# Fitting a nanobody to UPF0235 protein AJ81_00340

The target was AJ81_00340, a UPF0235 protein from the bacterial family Thermotogaceae. Its site combined strand and turn residues, one face of a helix, and the loop beyond it.

Target sequence: MARVRIKVNPGARHESIEVMGDGTIKVGVTAPAVEGKANDAVCELLAKRLSLRKSDVKIVAGKTSKLKQMELPLSLEEIYRRLNRPPESRVVK

Starting nanobody: QVQLVESGGGLVQPGGSLRLSCAASGFTLSKYAMTWVRQAPGKGPEWIAVIFSTGYILRTDSTKGRFTISRDNAKNTLYLQMTSLKPEDTALYYCAKLGSSLTSFDYRGPGTQVTVSS

Computed backbone of the complex, before any changes:
Amino acid sequence: MARVRIKVNPGARHESIEVMGDGTIKVGVTAPAVEGKANDAVCELLAKRLSLRKSDVKIVAGKTSKLKQMELPLSLEEIYRRLNRPPESRVVK
Amino acid sequence: QVQLVESGGGLVQPGGSLRLSCAASGFTLSKYAMTWVRQAPGKGPEWIAVIFSTGYILRTDSTKGRFTISRDNAKNTLYLQMTSLKPEDTALYYCAKLGSSLTSFDYRGPGTQVTVSS
Repeated sequence: MARVRIKVNPGARHESIEVMGDGTIKVGVTAPAVEGKANDAVCELLAKRLSLRKSDVKIVAGKTSKLKQMELPLSLEEIYRRLNRPPESRVVK
Repeated sequence: QVQLVESGGGLVQPGGSLRLSCAASGFTLSKYAMTWVRQAPGKGPEWIAVIFSTGYILRTDSTKGRFTISRDNAKNTLYLQMTSLKPEDTALYYCAKLGSSLTSFDYRGPGTQVTVSS
């Protein structure tokens, strides 16, 4: 189990996941910031991208805040590897 | 102006050790994720390790813990300590400053050559 910091952008045009240089995972969802809809969309998107069951993806702090903590049944290393696996042919200058 | 300049490469025998340095100027190294990448002849670039601005380290499995990324914030310098070197580690090694995400480099250095041979 690892805890990770999430920054949520609700009402975005596109779904997105981006690992930031400070380790924060920036998550864009199209769902609005209304009564848990964004939270549910974040959990669903992360579960899909991490190949986890949605029930394994839990917000443990910051449920009403754009800055959240989530607990995942993966090591922190595995989380970052699955979300931000550098493509071997994609070195941008 | 951002600059990254690597040094410490050279010819080394199998089993040897080297420490690469990456001197940064034009930005505060500790505010950004920094990475080491290598490119062997005839191969695409291979990501070695990243150090997050928080100090958290993520390493590639392919080096099996023989390589250690670190930084000296006072000297604004990134390091790669390499041990138990093998001929397959022969490559151009360069450091890079990451931008907002870990998937793209803002800047990279010209690299330093590491050659592991008898």

Every structure and binding effect described here was computed, and none was measured. Each mutant was compared with the reference, meaning the best design up to that point. Residues are numbered sequentially along each chain, without an antibody numbering scheme.

## The helix face and the loop beyond

The first mutant paired L58R with F105I. In the binder's CDR2 loop, Leu58 had rested against target Glu77 and Tyr80, while Phe105 in CDR3 had met target Val91 and Val92. The pair ranked worse, and the complex could not be modelled reliably. Both substitutions altered nonpolar side chains at the interface, so this mutant alone could not assign blame.

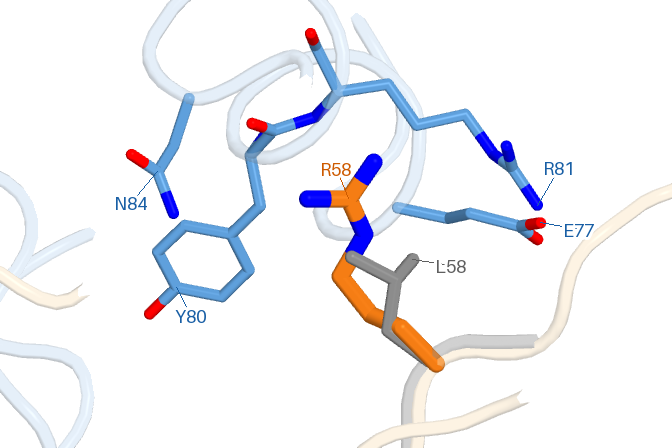
L58R laid onto the earlier pose, with the old side chain gray, the new one orange, and target Glu77, Tyr80, Arg81 and Asn84 blue. Throughout, dashed lines are the polar contacts of just the one model drawn; the text counts only contacts that most of the models share.

## The turn at target Gly21

S100R enlarged a CDR3 serine that only grazed target Met20 and Gly21. It was predicted to be tolerated, with no real gain, and was not kept. Arg100 lay against Met20 and formed a backbone hydrogen bond with Gly21, but these contacts apparently added little.

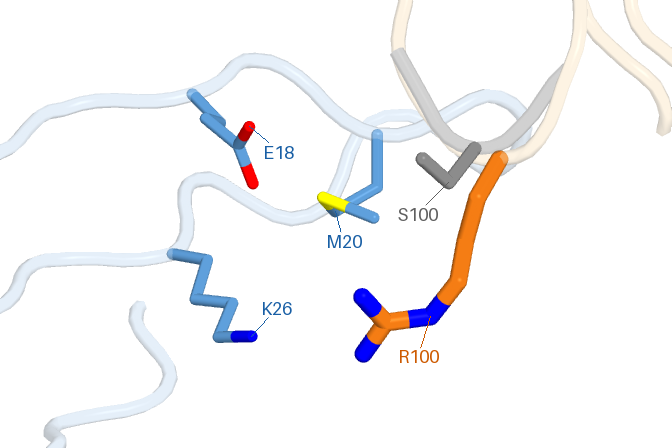
S100R beside target Glu18, Met20 and Lys26.

Binder Ser53 hydrogen-bonded to target Gly21 through both backbone and side chain, and S53I removed its hydroxyl. Predicted affinity was about the same, so the reference stayed. Ile53 kept the backbone bond and packed against target Gly21 and Asp22. Binder Phe52 gained target Val19 while binder Thr54 lost Asp22, suggesting an even trade.

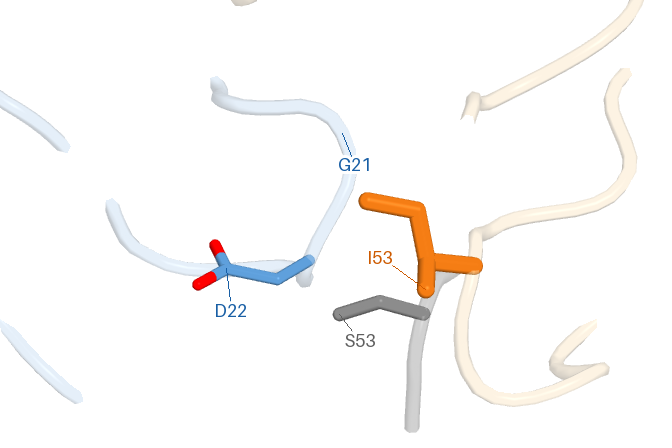
S53I next to target Gly21 and Asp22.

## The edge of CDR3

F105I was then tried alone, removing the ring that touched target Val91 and Val92. This mutant ranked better and became the reference. Ile105 had no lasting target contact, but binder Phe52 now reached target Val19, so the smaller residue may have let the binder settle differently. The result also pointed to L58R as the harmful half of the first mutant.

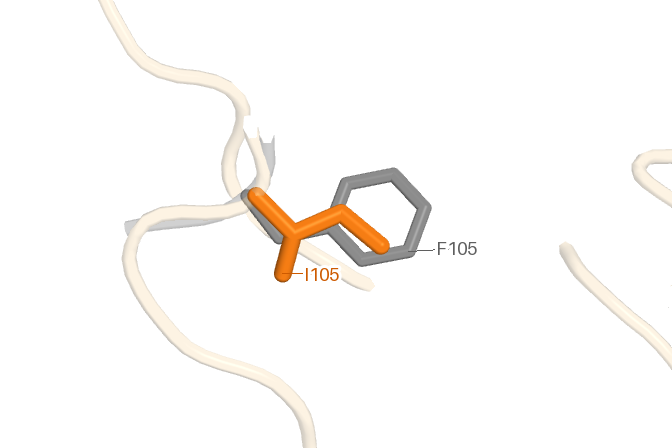
F105I, with the old binder laid onto the new pose and no target residue near enough to draw.

## Across the strand, turn and helix

S53N, L58D and L102I came together. Binder Ser53 had bonded to target Gly21, and binder Leu58 had touched target Tyr80. Binder Leu102 had shared a backbone hydrogen bond with target Val19 while contacting Val19, Met20 and Asn84. The mutant ranked far worse and gave no trustworthy pose. Burying aspartate against a ring could be costly, as could branching beside a backbone bond, but neither was isolated.

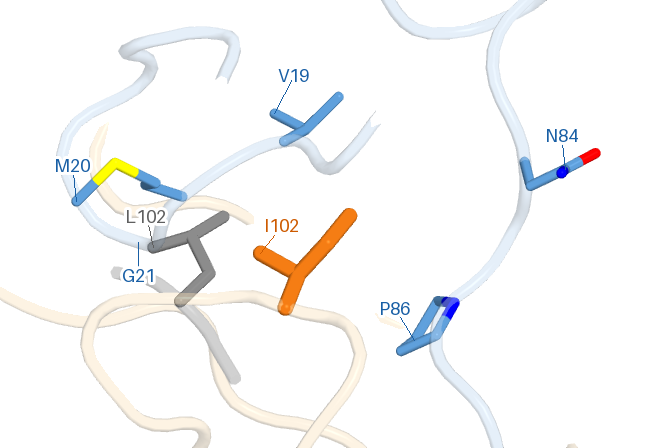
L102I among target Val19, Met20, Gly21, Asn84 and Pro86.

Y56R, L58R and R59S changed the side facing the helix. Binder Tyr56 had covered target Leu76 and Tyr80 and hydrogen-bonded to the backbone of Glu77. Binder Leu58 had also met Tyr80, and binder Arg59 had brushed target Arg81. Predicted affinity was far lower. No dependable pose emerged, though charged arginines plausibly suited this largely nonpolar patch poorly.

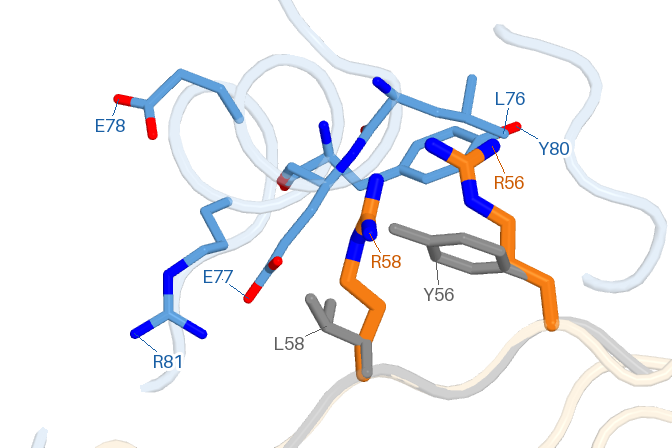
Y56R and L58R laid onto the earlier pose, near target Leu76, Glu77, Tyr80 and Arg81.

F52L replaced a binder ring that spanned target Val19, Gly23 and Tyr80. The mutant was predicted to bind more weakly. Leu52 touched target Gly21 and Tyr80 but missed Val19 and Gly23, and binder Ser101 lost its packing with target Glu18. The broader phenylalanine probably filled the space between strand and helix better.

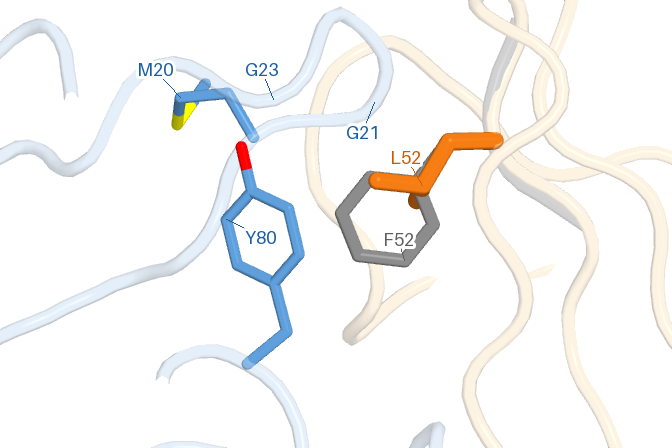
F52L near target Met20, Gly21, Gly23 and Tyr80, with the old binder laid onto the new pose.

Y56L and L58N altered the residues covering target Leu76 and Tyr80, while L102N altered the one against target Val19, Met20 and Asn84. The combination was computed to be strongly unfavorable, and the binder could not be placed with confidence. Turning two leucines into polar amides may have weakened hydrophobic packing in both regions, on top of losing the tyrosine ring.

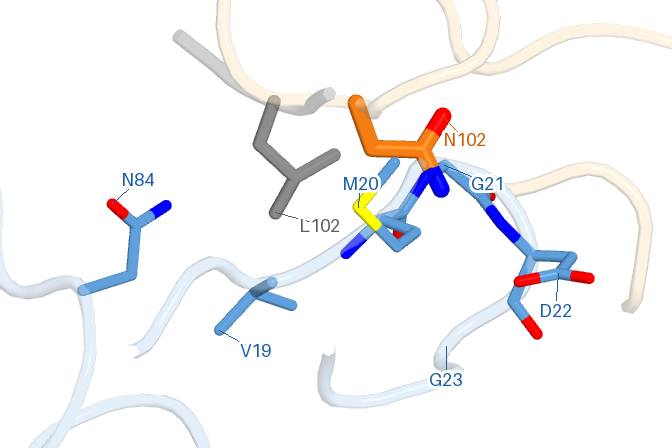
L102N laid onto the earlier pose, with target Val19, Met20 and Asn84 among its neighbors.

S53Y and S100Y put rings on two serines that bonded to the backbone of target Gly21, while Y56V took the ring off target Leu76 and Tyr80. This mutant ranked far worse. Its pose was uncertain, so crowding at the turn and lost cover on the helix remained only possible explanations.

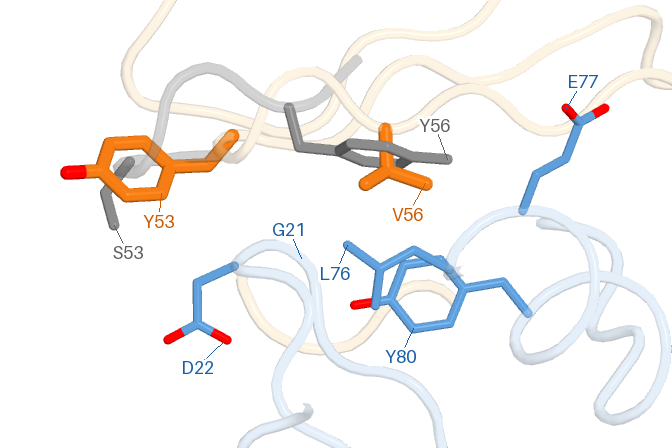
Y56V and S53Y with target Gly21, Asp22, Leu76, Glu77 and Tyr80.

Next came Y56F, R59G and L102F, replacing the tyrosine bonded to target Glu77, the arginine skimming target Arg81, and the leucine against target Val19, Met20 and Asn84. Predicted affinity was lower. Phe56 still lay on the helix but lacked the hydrogen bond, and Phe102 held the strand but lost Asn84. Either loss could have mattered, as could the flexibility of glycine.

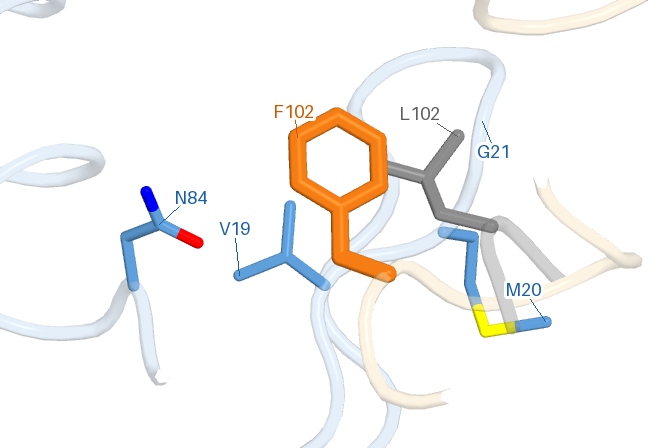
L102F beside target Val19, Met20, Gly21 and Asn84.

## The rim near target Glu18

T103S trimmed a binder threonine in faint contact with target Glu18, and D106E lengthened an aspartate with no consistent target partner. The mutant was predicted to bind more tightly, and both substitutions joined F105I in the reference. Ser103 only skimmed target Glu18 and Val92, and Glu106 found no stable partner either, so the contacts did not explain the gain.

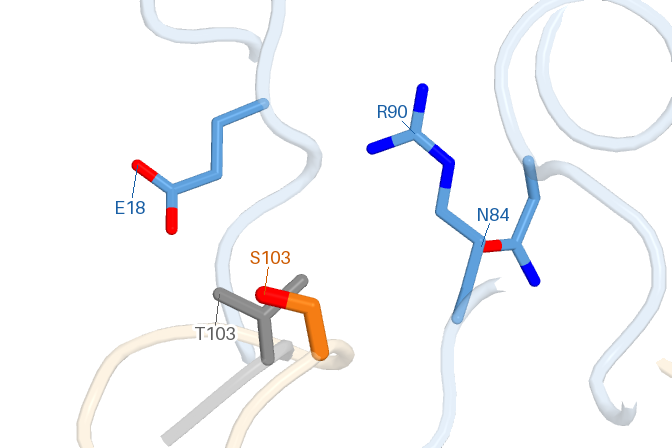
T103S with target Glu18, Asn84 and Arg90.

## CDR2 and CDR3 around target Gly21 and Tyr80

F52T replaced the ring now touching target Val19, Gly21, Gly23 and Tyr80, and T54R replaced a threonine resting on target Asp22. The pair was predicted to be highly damaging, with no reliable pose. Losing the ring was a plausible cause, given F52L, and any attraction between arginine and Asp22 evidently failed to rescue the mutant.

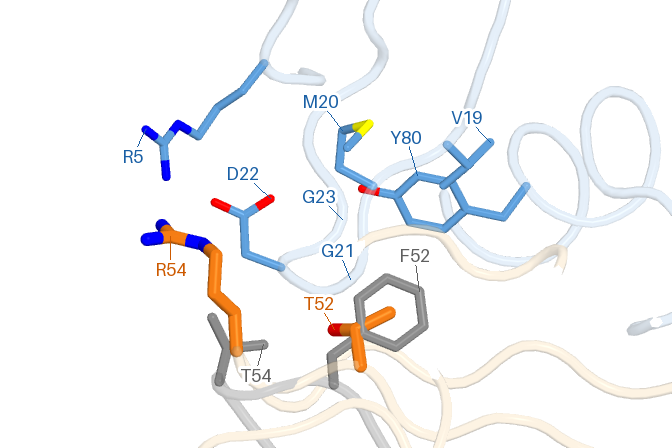
F52T and T54R amid target residues including Val19, Gly21, Asp22 and Tyr80.

S53Q, S100M and I105W all changed residues that made backbone hydrogen bonds, the serines with target Gly21 and the isoleucine, in this reference, with target Val92. The mutant ranked worse. The binder adopted a different pose, in which Gln53 kept its bond, Met100 merely grazed target Ile17, and Trp105 had no persistent contact. Added bulk in CDR3 may have driven the shift.

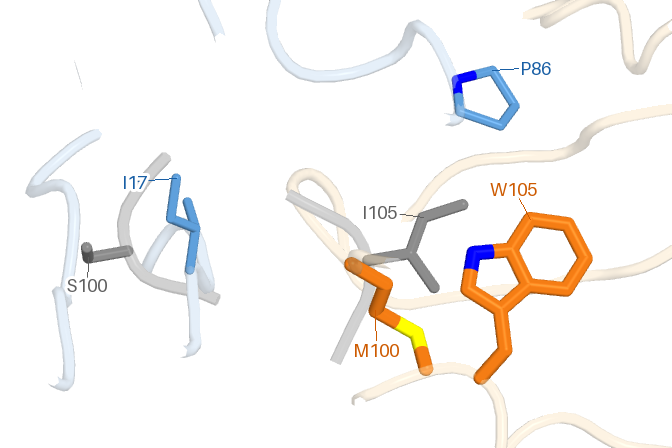
I105W and S100M with target Ile17 and Pro86, the old binder laid onto the new pose.

T54Y, L58F and S104G followed. Binder Thr54 had touched target Asp22, binder Leu58 had met target Tyr80 and Asn84, and binder Ser104 had just reached target Val92. Much weaker binding was predicted, and no convincing pose appeared. The new rings may have crowded the interface, or glycine may have loosened CDR3.

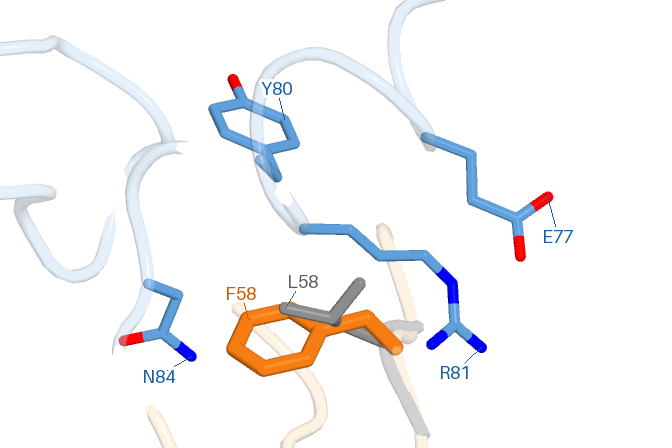
L58F laid onto the earlier pose, facing target Glu77, Tyr80, Arg81 and Asn84.

F52L, L58V and S100R changed the ring bridging strand and helix, the leucine on target Tyr80 and Asn84, and a serine bonded to target Gly21. The mutant ranked about level with the reference and was not kept. Leu52 touched only Tyr80, and Arg100 retained the backbone bond but approached the like-charged target Lys26. Val58 met target Tyr80 and Arg81, binder Asp61 packed against Arg81, and binder Arg59 gained a salt bridge and backbone hydrogen bond with target Glu77. These helix contacts may have offset the cost of F52L.

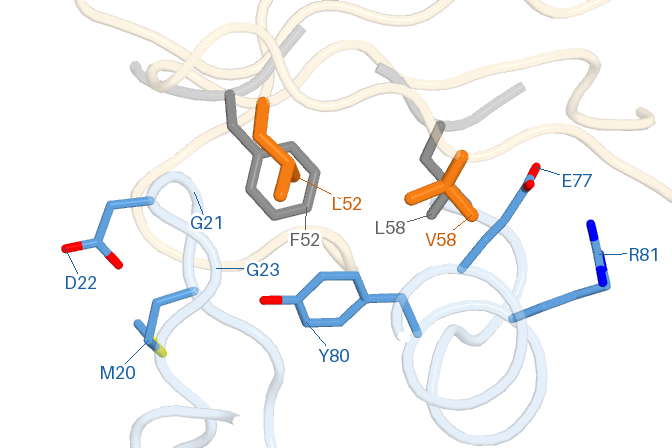
F52L and L58V with target residues including Gly21, Glu77, Tyr80 and Arg81.

S53I, L58V and S100R replaced both serines bonded to target Gly21 and the leucine against target Tyr80 and Asn84. Predicted affinity was higher, and all three were kept. Both backbone bonds survived, and Ile53 packed against target Gly21 and Asp22 as binder Thr54 lost Asp22. Val58 touched target Glu77, Tyr80 and Arg81, binder Trp47 reached Asn84, and binder Arg59 again paired with Glu77. The shorter valine may have let CDR2 approach the helix, although L58V was never tested alone.

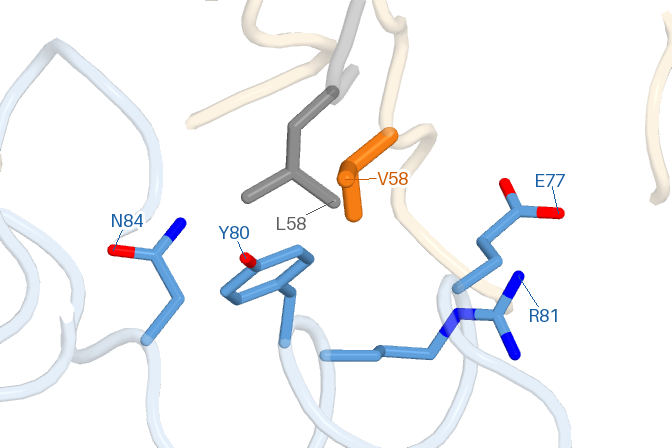
L58V against target Glu77, Tyr80, Arg81 and Asn84.

## What this target wants from a binder

The best design carried S53I, L58V, S100R, T103S, F105I and D106E. It ranked far better than the start, and its interface was modelled with confidence.

Final nanobody: QVQLVESGGGLVQPGGSLRLSCAASGFTLSKYAMTWVRQAPGKGPEWIAVIFITGYIVRTDSTKGRFTISRDNAKNTLYLQMTSLKPEDTALYYCAKLGRSLSSIEYRGPGTQVTVSS

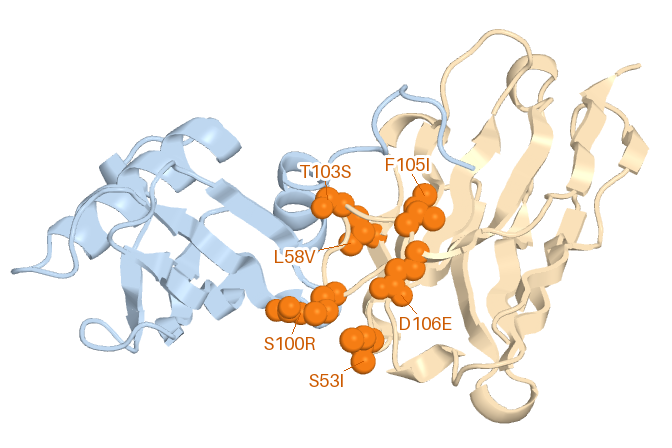
The whole final complex, with the target pale blue, the binder pale orange, and side chains that differ from the start as orange spheres.

The predictions favored a hydrophobic cluster around target Tyr80. On the binder, that meant phenylalanine at 52 to bridge strand and helix, tyrosine at 56 to cover target Leu76 and bond to Glu77, and a compact aliphatic residue at 58. Beside it, binder Arg59 supplied a positive charge for target Glu77.

Along the strand and turn, they favored backbone hydrogen bonds from binder positions 53 and 100 to target Gly21, and from binder Leu102 to target Val19. Serine or isoleucine served at 53, and serine or arginine at 100. At the rim, isoleucine was preferred to phenylalanine at binder position 105.

The predictions argued most directly against removing the binder's ring at 52 or placing arginine at 58. Other polar or aromatic residues at 58, and every replacement of binder Tyr56 or Leu102, appeared only in mutants that ranked lower, but always alongside other substitutions, so those warnings are less certain.